User: The target is the exodeoxyribonuclease 7 small subunit from Actinomycetes, and the site is a mostly helical surface with adjoining loops. The binder is an antibody Fv.

Target sequence: MTATNDTGGSTPAEPELGYEEAREQLNAVVRQLESGGLTLKDSLALWERGERLARVCEEWLEGARAKLAVALAEKEPEGSGTADTEAPF

Starting Fv: VH: QVQLQQSGPRLVRPSQTLSLTCAISGDSVSNSLSAWSWIRQSPSRGLEWLGRTYYDSGWNNEYAVSVKSRITVNPDTSRNQFTLQLNSVTPEDTALYYCARGLSFPPLDYIKYWGQGTLVTVSS VL: QSALTQPASVSGSPGQSITISCTGTSSDIGGSNRVTWYQQHPDKAPKVLLYYVNNRVSGVSSRFSGSKSGNTASLTISGLQAEDQADYHCSSYTDLYLLVFGGGTKLTVL

Backbone model:
């Protein structure tokens, strides 16, 4: 699910890794875990790495949603809080 | 996009310290998913990994056995860069030096981003 | 001297398949699949082709493939093309997670 970043002032996940690279690394981890043939130590390391990469990807997507929501709010008529409205999407 | 820009002297005298700097853009030197390496290349020895620094529950360093007694790789978070210090150089340290970015995860690591290279000559 | 042994040179004609070997010990090549292959054109930094023996990096032609048996990893280039003329390097992480490279192989396309 989401990474629980409760620091309030945190930046998007960009400073740590771009989304495409994080996604590629996550896919590699998942593929290797599915293939098997790993020692217990390496399997645990891959699980831990995969969890971190998944959080990076989730933070990136949540940041993108937030930016989109702001952009849509700036384009929507002001005062549209009544608009149970058709969500812009 | 991660970009690595190297700087430092191109001529060093024997017995002195070789110092190079690598400035990072598009990533943070303290990114716990990344590792920051120095790699050199010479005709006689090909590519040679020298060492790396990375942050994972604190700063970590690993160094190649061949240079372990003479090398230091230091991060600089305030300038978003990392440095190579190689002490007591000899002409055999003459090489093209690269800084490089890979992963702090050796099982699936590969070195994707390389600096432009700095040809360092050690001679009197 | 490099920790991993590669042939100094290999040659082939356009359309042929060639294989470049990379031999180490049980503590690097033999002990794991942490093998990476790089292509390097003159005056350029190395570019990764394959990692973990045969995982192709995005954008790399399917003509490049890898394998490993015992202490030897292999890079195979099928359908050889002129632009494949370059130096090729293997690397591996040892059991102590230290990175070691092969000596490099110059591929000449005839």
């Amino acid at each position: 699910m989401t990474a629980t970043n409760d620091t309030g002032g945190s930046t998007p996940a960009e400073p740590e890794l771009g989304y495409e690279e994080a996604r590629e690394q996550l896919n590699a981890v998942v593929r290797q875990l599915e293939s098997g043939g790993l020692t217990l130590k390496d399997s645990l390391a891959l699980w831990e790495r995969g969890e971190r990469l998944a959080r990076v990807c989730e933070e990136w997507l949540e940041g993108a949603r937030a930016k989109l929501a702001v952009a849509l709010a700036e384009k929507e008529p002001e005062g549209s809080g009544t608009a149970d409205t058709e969500a812009p999407f | 996009q991660v970009q690595l820009q190297q700087s430092g002297p191109r001529l060093v005298r024997p017995s002195q310290t070789l110092s190079l700097t690598c400035a990072i853009s598009g990533d943070s030197v303290s990114n716990s998913l990344s590792a920051w390496s120095w790699i050199r290349q010479s005709p006689s020895r090909g590519l040679e990994w020298l060492g790396r620094t990375y942050y994972d529950s604190g700063w970590n360093n690993e160094y190649a056995v061949s240079v372990k007694s003479r090398i230091t790789v230091n991060p600089d978070t305030s300038r978003n860069q990392f440095t190579l210090q190689l002490n007591s150089v000899t002409p055999e340290d003459t090489a093209l030096y690269y800084c490089a970015r890979g992963l702090s995860f050796p099982p699936l690591d590969y070195i994707k981003y390389w600096g432009q290279g700095t040809l360092v000559t050690v001679s009197s | 001297q490099s920790a991993l042994t590669q042939p100094a040179s290999v040659s082939g004609s356009p359309g042929q398949s060639i294989t470049i070997s990379c031999t180490g010990t049980s503590s690097d090549i033999g002990g794991s699949n942490r093998v990476t292959w790089y292509q390097q054109h003159p005056d350029k930094a190395p570019k990764v082709l394959l990692y973990y023996v045969n995982n192709r990096v995005s954008g790399v032609s399917s003509r490049f493939s890898g394998s490993k048996s015992g202490n030897t990893a292999s890079l195979t280039i099928s359908g050889l093309q002129a632009e494949d003329q370059a130096d090729y390097h293997c690397s591996s992480y040892t059991d102590l997670y230290l990175l070691v490279f092969g000596g490099g192989t110059k591929l000449t396309v005839l």

How do they meet?

Model: The structures are predictions and the binding changes are a model's assessment of them, so neither is measured. Numbering runs sequentially along each chain. VH S32 and L33 meet target R52 and L53, while CDR-H3 covers target side chains from E21 to R49. VL Y52 rests against target Q32.

User: How does a candidate with VH L103N, in CDR-H3, compare with this parent sequence?

Model: It ranks worse. The leucine lies against target Q25, whereas the asparagine candidate cannot be placed reliably, leaving its contacts unknown. A shorter, polar side chain may cover Q25 less well.

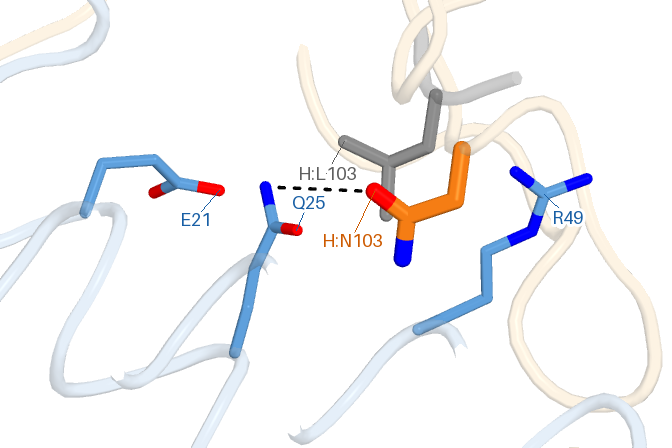
VH L103N, with the old side chain gray, the new one orange, and target E21, Q25 and R49 blue. Dashes in these pictures mark polar contacts in a single prediction; the text follows the consensus of the predictions, so the two can differ.

User: What about VH S34Y, in CDR-H1?

Model: This substitution is predicted to impair binding. The serine has no consistent target contact, and the tyrosine's placement is uncertain, so contacts do not explain the result.

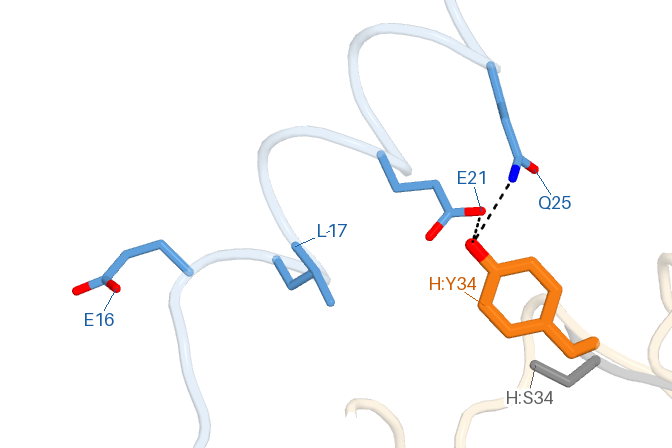
VH S34Y with target E16, L17, E21 and Q25.

User: And VH F105L, in CDR-H3?

Model: It ranks about the same, and the parent sequence stays. Leucine touches target A45, L46 and R49, as phenylalanine does, suggesting that this patch does not require an aromatic ring.

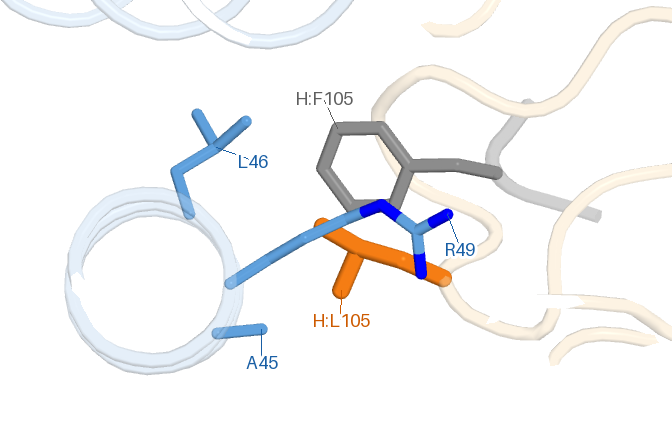
VH F105L with target A45, L46 and R49.

User: What does VH R101H do in that loop?

Model: The candidate is predicted to bind more weakly. Arginine forms a salt bridge with target E21. No dependable structure emerges for histidine, which is shorter and mostly neutral, and probably cannot replace that pairing.

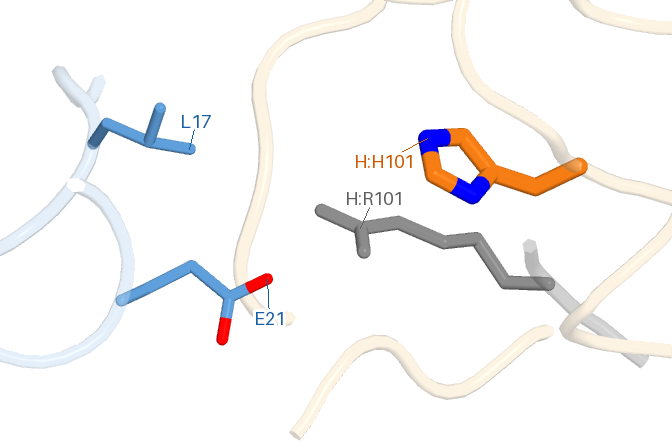
VH R101H beside target L17 and E21.

User: Suppose VH L33F in CDR-H1 comes with VH L108D in CDR-H3?

Model: The pair ranks worse. VH L33 touches target L53, and VH L108 sits against target A28 and V29. The new contacts are unresolved. A charge on that nonpolar patch could be costly, but neither substitution is isolated.

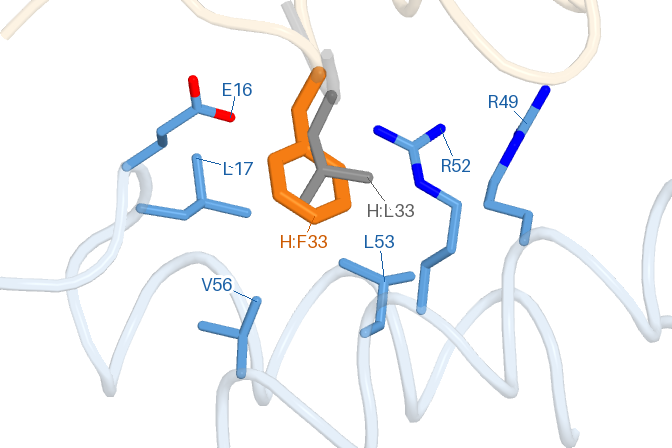
VH L33F with target E16, L17, R49, R52, L53 and V56.

User: How about VH D27S with VH L33V, both in CDR-H1?

Model: This candidate is predicted to bind worse. VH D27 has no stable target contact, and valine might fall short of target L53, which leucine reaches. With paired changes and an uncertain complex, the cause stays open.

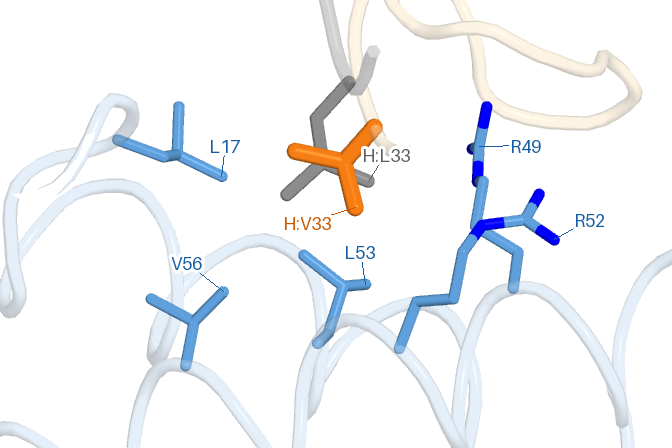
VH L33V with target L17, R49, R52, L53 and V56.

User: What happens with VH F105W?

Model: It is predicted to impair binding. Tryptophan cannot be positioned with confidence, and its larger ring system may crowd the space phenylalanine occupies by target A45, L46 and R49.

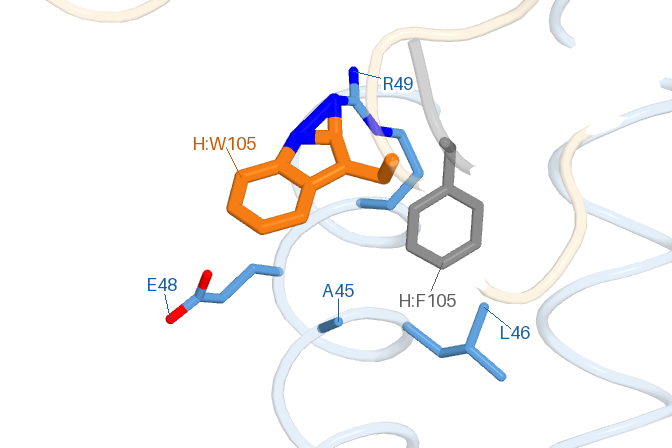
VH F105W near target A45, L46, E48 and R49.

User: And VH S32T together with VH L33F?

Model: The candidate is predicted to bind more tightly and becomes the parent sequence. Threonine keeps serine's hydrogen bond to target R52 and also settles against target E16, hydrogen bonding to it through backbone and side chain. Phenylalanine retains target L53 and extends to E16, L17, R49, R52 and V56, plausibly because a broad ring suits both nonpolar residues and the carbon stems of charged ones. Elsewhere, VL Y51 gains a hydrogen bond to target R31. The credit belongs to the pair.

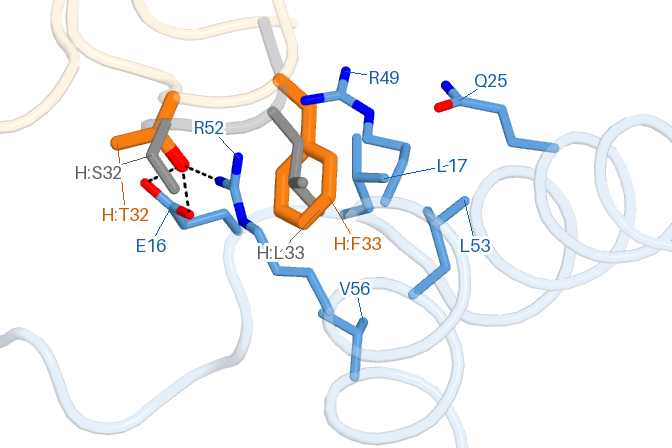
VH S32T and L33F with target E16, L17, R49, R52, L53 and V56.

User: From there, what do VH T32E and VH F105L do?

Model: Together they rank far worse. Threonine's bonds to target E16 and R52, and the contacts at VH 105, cannot be confirmed in this candidate. Repulsion between the new glutamate and target E16 is plausible, since F105L alone is neutral in the starting sequence, but T32E is not isolated.

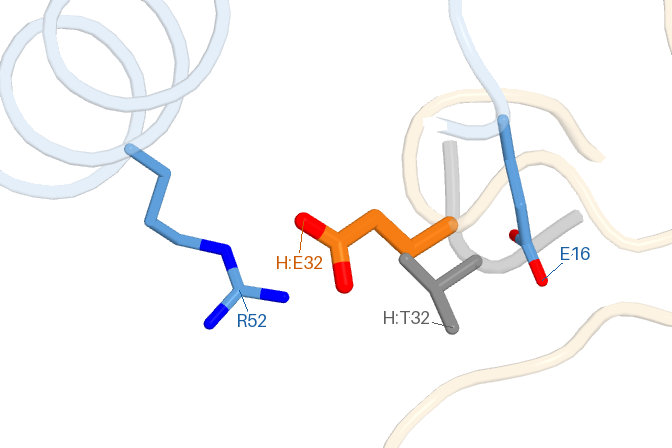
VH T32E beside target E16 and R52.

User: What about VL Y97A, in CDR-L3?

Model: It is predicted to bind far more weakly. Tyrosine lies along target K41. The alanine complex is uncertain, but a methyl group would offer the lysine much less surface.

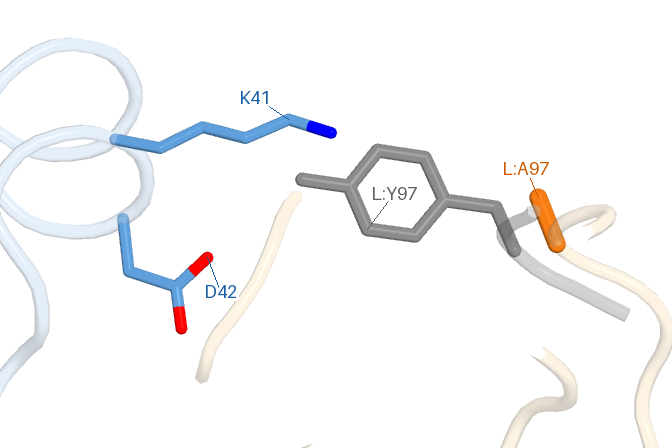
VL Y97A with target K41 and D42.

User: And VL Y97D?

Model: That also ranks far worse, with no trustworthy arrangement to inspect. Aspartate could in principle pair with target K41, but it lacks the ring and may repel neighbouring D42. Both substitutions suggest that tyrosine's bulk matters.

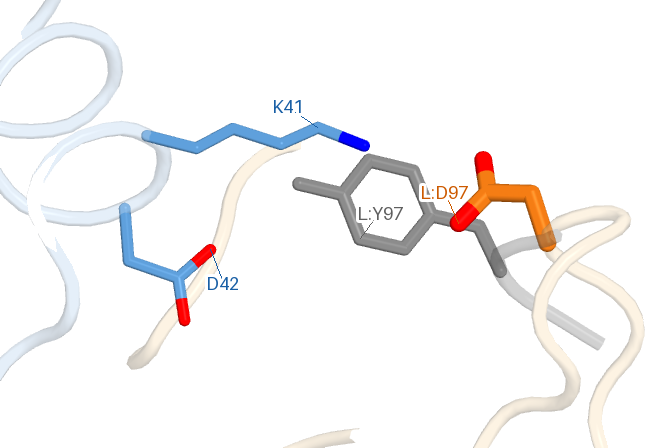
VL Y97D with target K41 and D42.

User: How does VH F33Y fare alongside VL Y52H, in CDR-L2?

Model: The combination is predicted to impair binding greatly. In the parent sequence, VH F33 fills the patch around target L53, and VL Y52 touches target Q32 and L38. Neither replacement is reliably located. Burying a hydroxyl at the former site or shrinking the ring at the latter could be responsible.

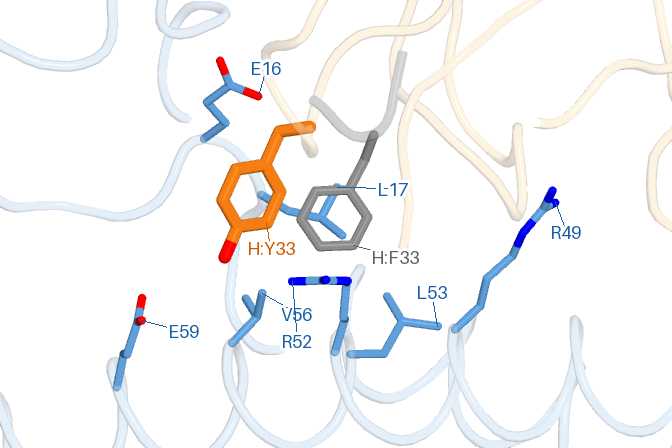
VH F33Y with target E16, L17, R49, R52, L53, V56 and E59.

User: What of VH L103P with VL R34N, in CDR-L1?

Model: This candidate ranks worse. The leucine contacts target Q25, and the arginine forms a salt bridge with target D42. The new geometry is unclear, though asparagine removes the charge and proline may distort CDR-H3. Their effects cannot be separated.

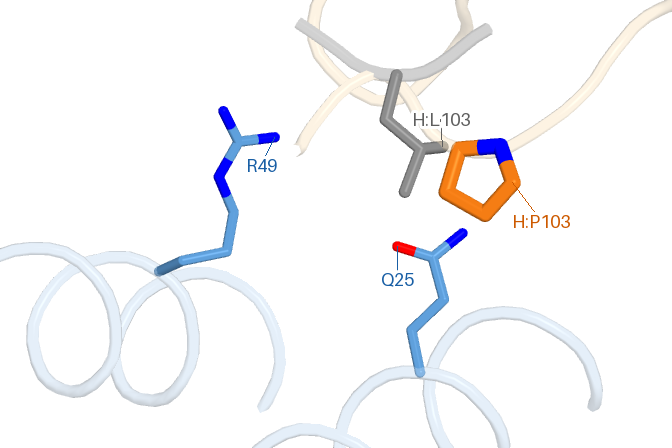
VH L103P near target Q25 and R49.

User: What does VH S34Y do in the current parent sequence?

Model: Here it is predicted to improve binding, and it is carried forward. Where serine has no lasting contact, tyrosine reaches target L17 and hydrogen bonds to E21 and Q25. VL N33 gains a hydrogen bond to the backbone of target G37, and the VL D95 backbone gains one to target K41, while VL Y51 loses its bond to target R31. This candidate differs from the earlier S34Y candidate only by VH T32 and F33, which may position the loop to accommodate tyrosine.

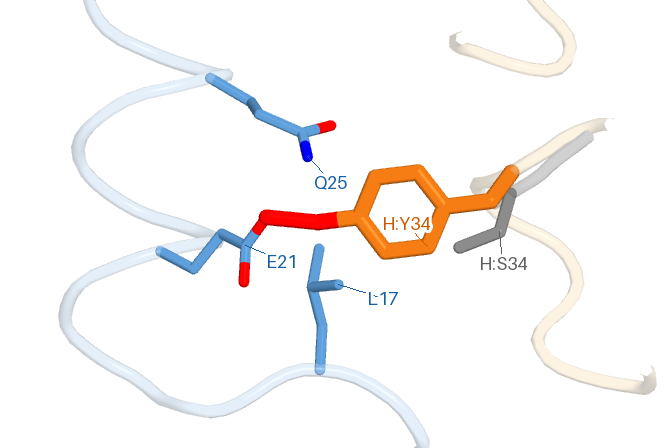
VH S34Y with target L17, E21 and Q25.

User: And VH F105L on this background?

Model: It is predicted to bind far better and joins the parent sequence. Leucine meets the same target residues as phenylalanine: A45, L46 and R49. The VH S104 backbone gains a hydrogen bond to target R49 as the VH F33 backbone loses one. A smaller side chain may let CDR-H3 settle beside the altered CDR-H1, although the contacts hardly explain so large a gain.

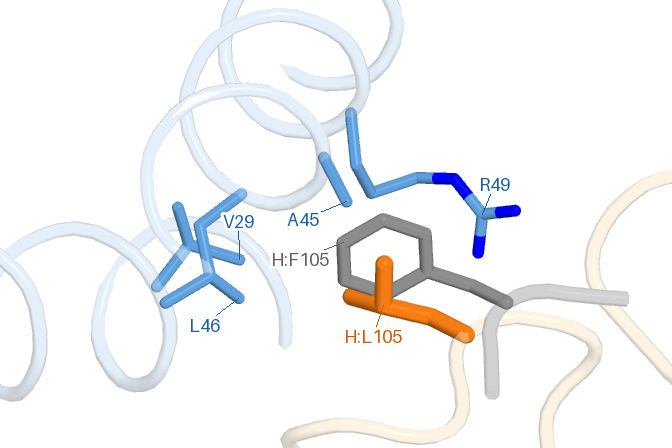
VH F105L with target V29, A45, L46 and R49.

User: What about VH S104Q, next door?

Model: It ranks worse, so serine stays. Serine hydrogen bonds to target R49 through both backbone and side chain, while glutamine keeps only the backbone bond. Its longer side chain probably overshoots the spot the hydroxyl occupies.

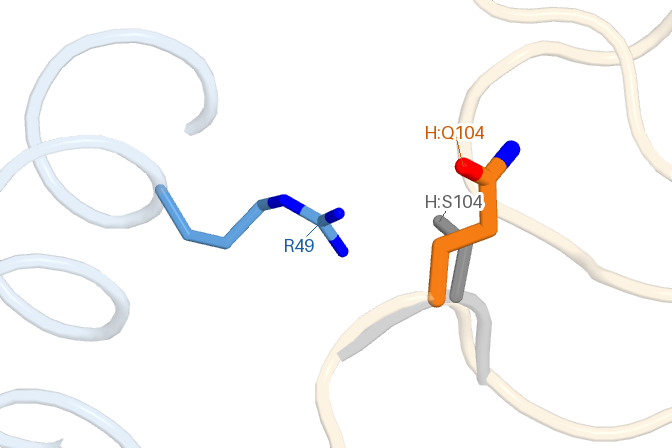
VH S104Q beside target R49.

User: Which candidate is best overall?

Model: The one carrying VH S32T, L33F, S34Y and F105L, which ranks far better than the start and has a confidently predicted interface.

Its sequence: VH: QVQLQQSGPRLVRPSQTLSLTCAISGDSVSNTFYAWSWIRQSPSRGLEWLGRTYYDSGWNNEYAVSVKSRITVNPDTSRNQFTLQLNSVTPEDTALYYCARGLSLPPLDYIKYWGQGTLVTVSS VL: QSALTQPASVSGSPGQSITISCTGTSSDIGGSNRVTWYQQHPDKAPKVLLYYVNNRVSGVSSRFSGSKSGNTASLTISGLQAEDQADYHCSSYTDLYLLVFGGGTKLTVL

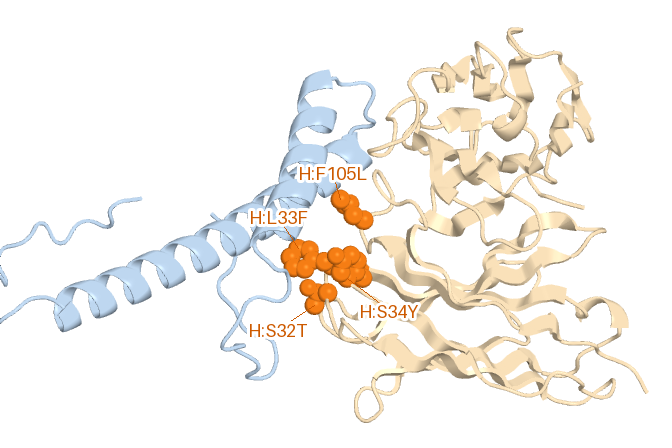
The whole final complex, with the target pale blue, the binder pale orange, and side chains that differ from the start as orange spheres.

User: What does this target want from a binder?

Model: In CDR-H1, the predictions favor a small hydroxyl residue at VH 32 for target E16 and R52, together with phenylalanine at VH 33 for the patch around target L53. With those present, tyrosine suits VH 34, reaching target E21 and Q25.

In CDR-H3, they favor arginine at VH 101 for target E21, serine at VH 104 for target R49, and leucines at VH 103, 105 and 108 against the helices. VL contributes Y97 at target K41 and D42, R34 at D42, and Y52 at Q32 and L38, though VL R34, VL Y52 and VH L108 are only varied in pairs.

They disfavor tryptophan at VH 105, glutamine at VH 104, and losing the charge at VH 101 or the ring at VL 97. Acidic residues at VH 32 and 108 are also suspect. Context matters throughout: VH Y34 and L105 are predicted to improve binding only once CDR-H1 carries other substitutions.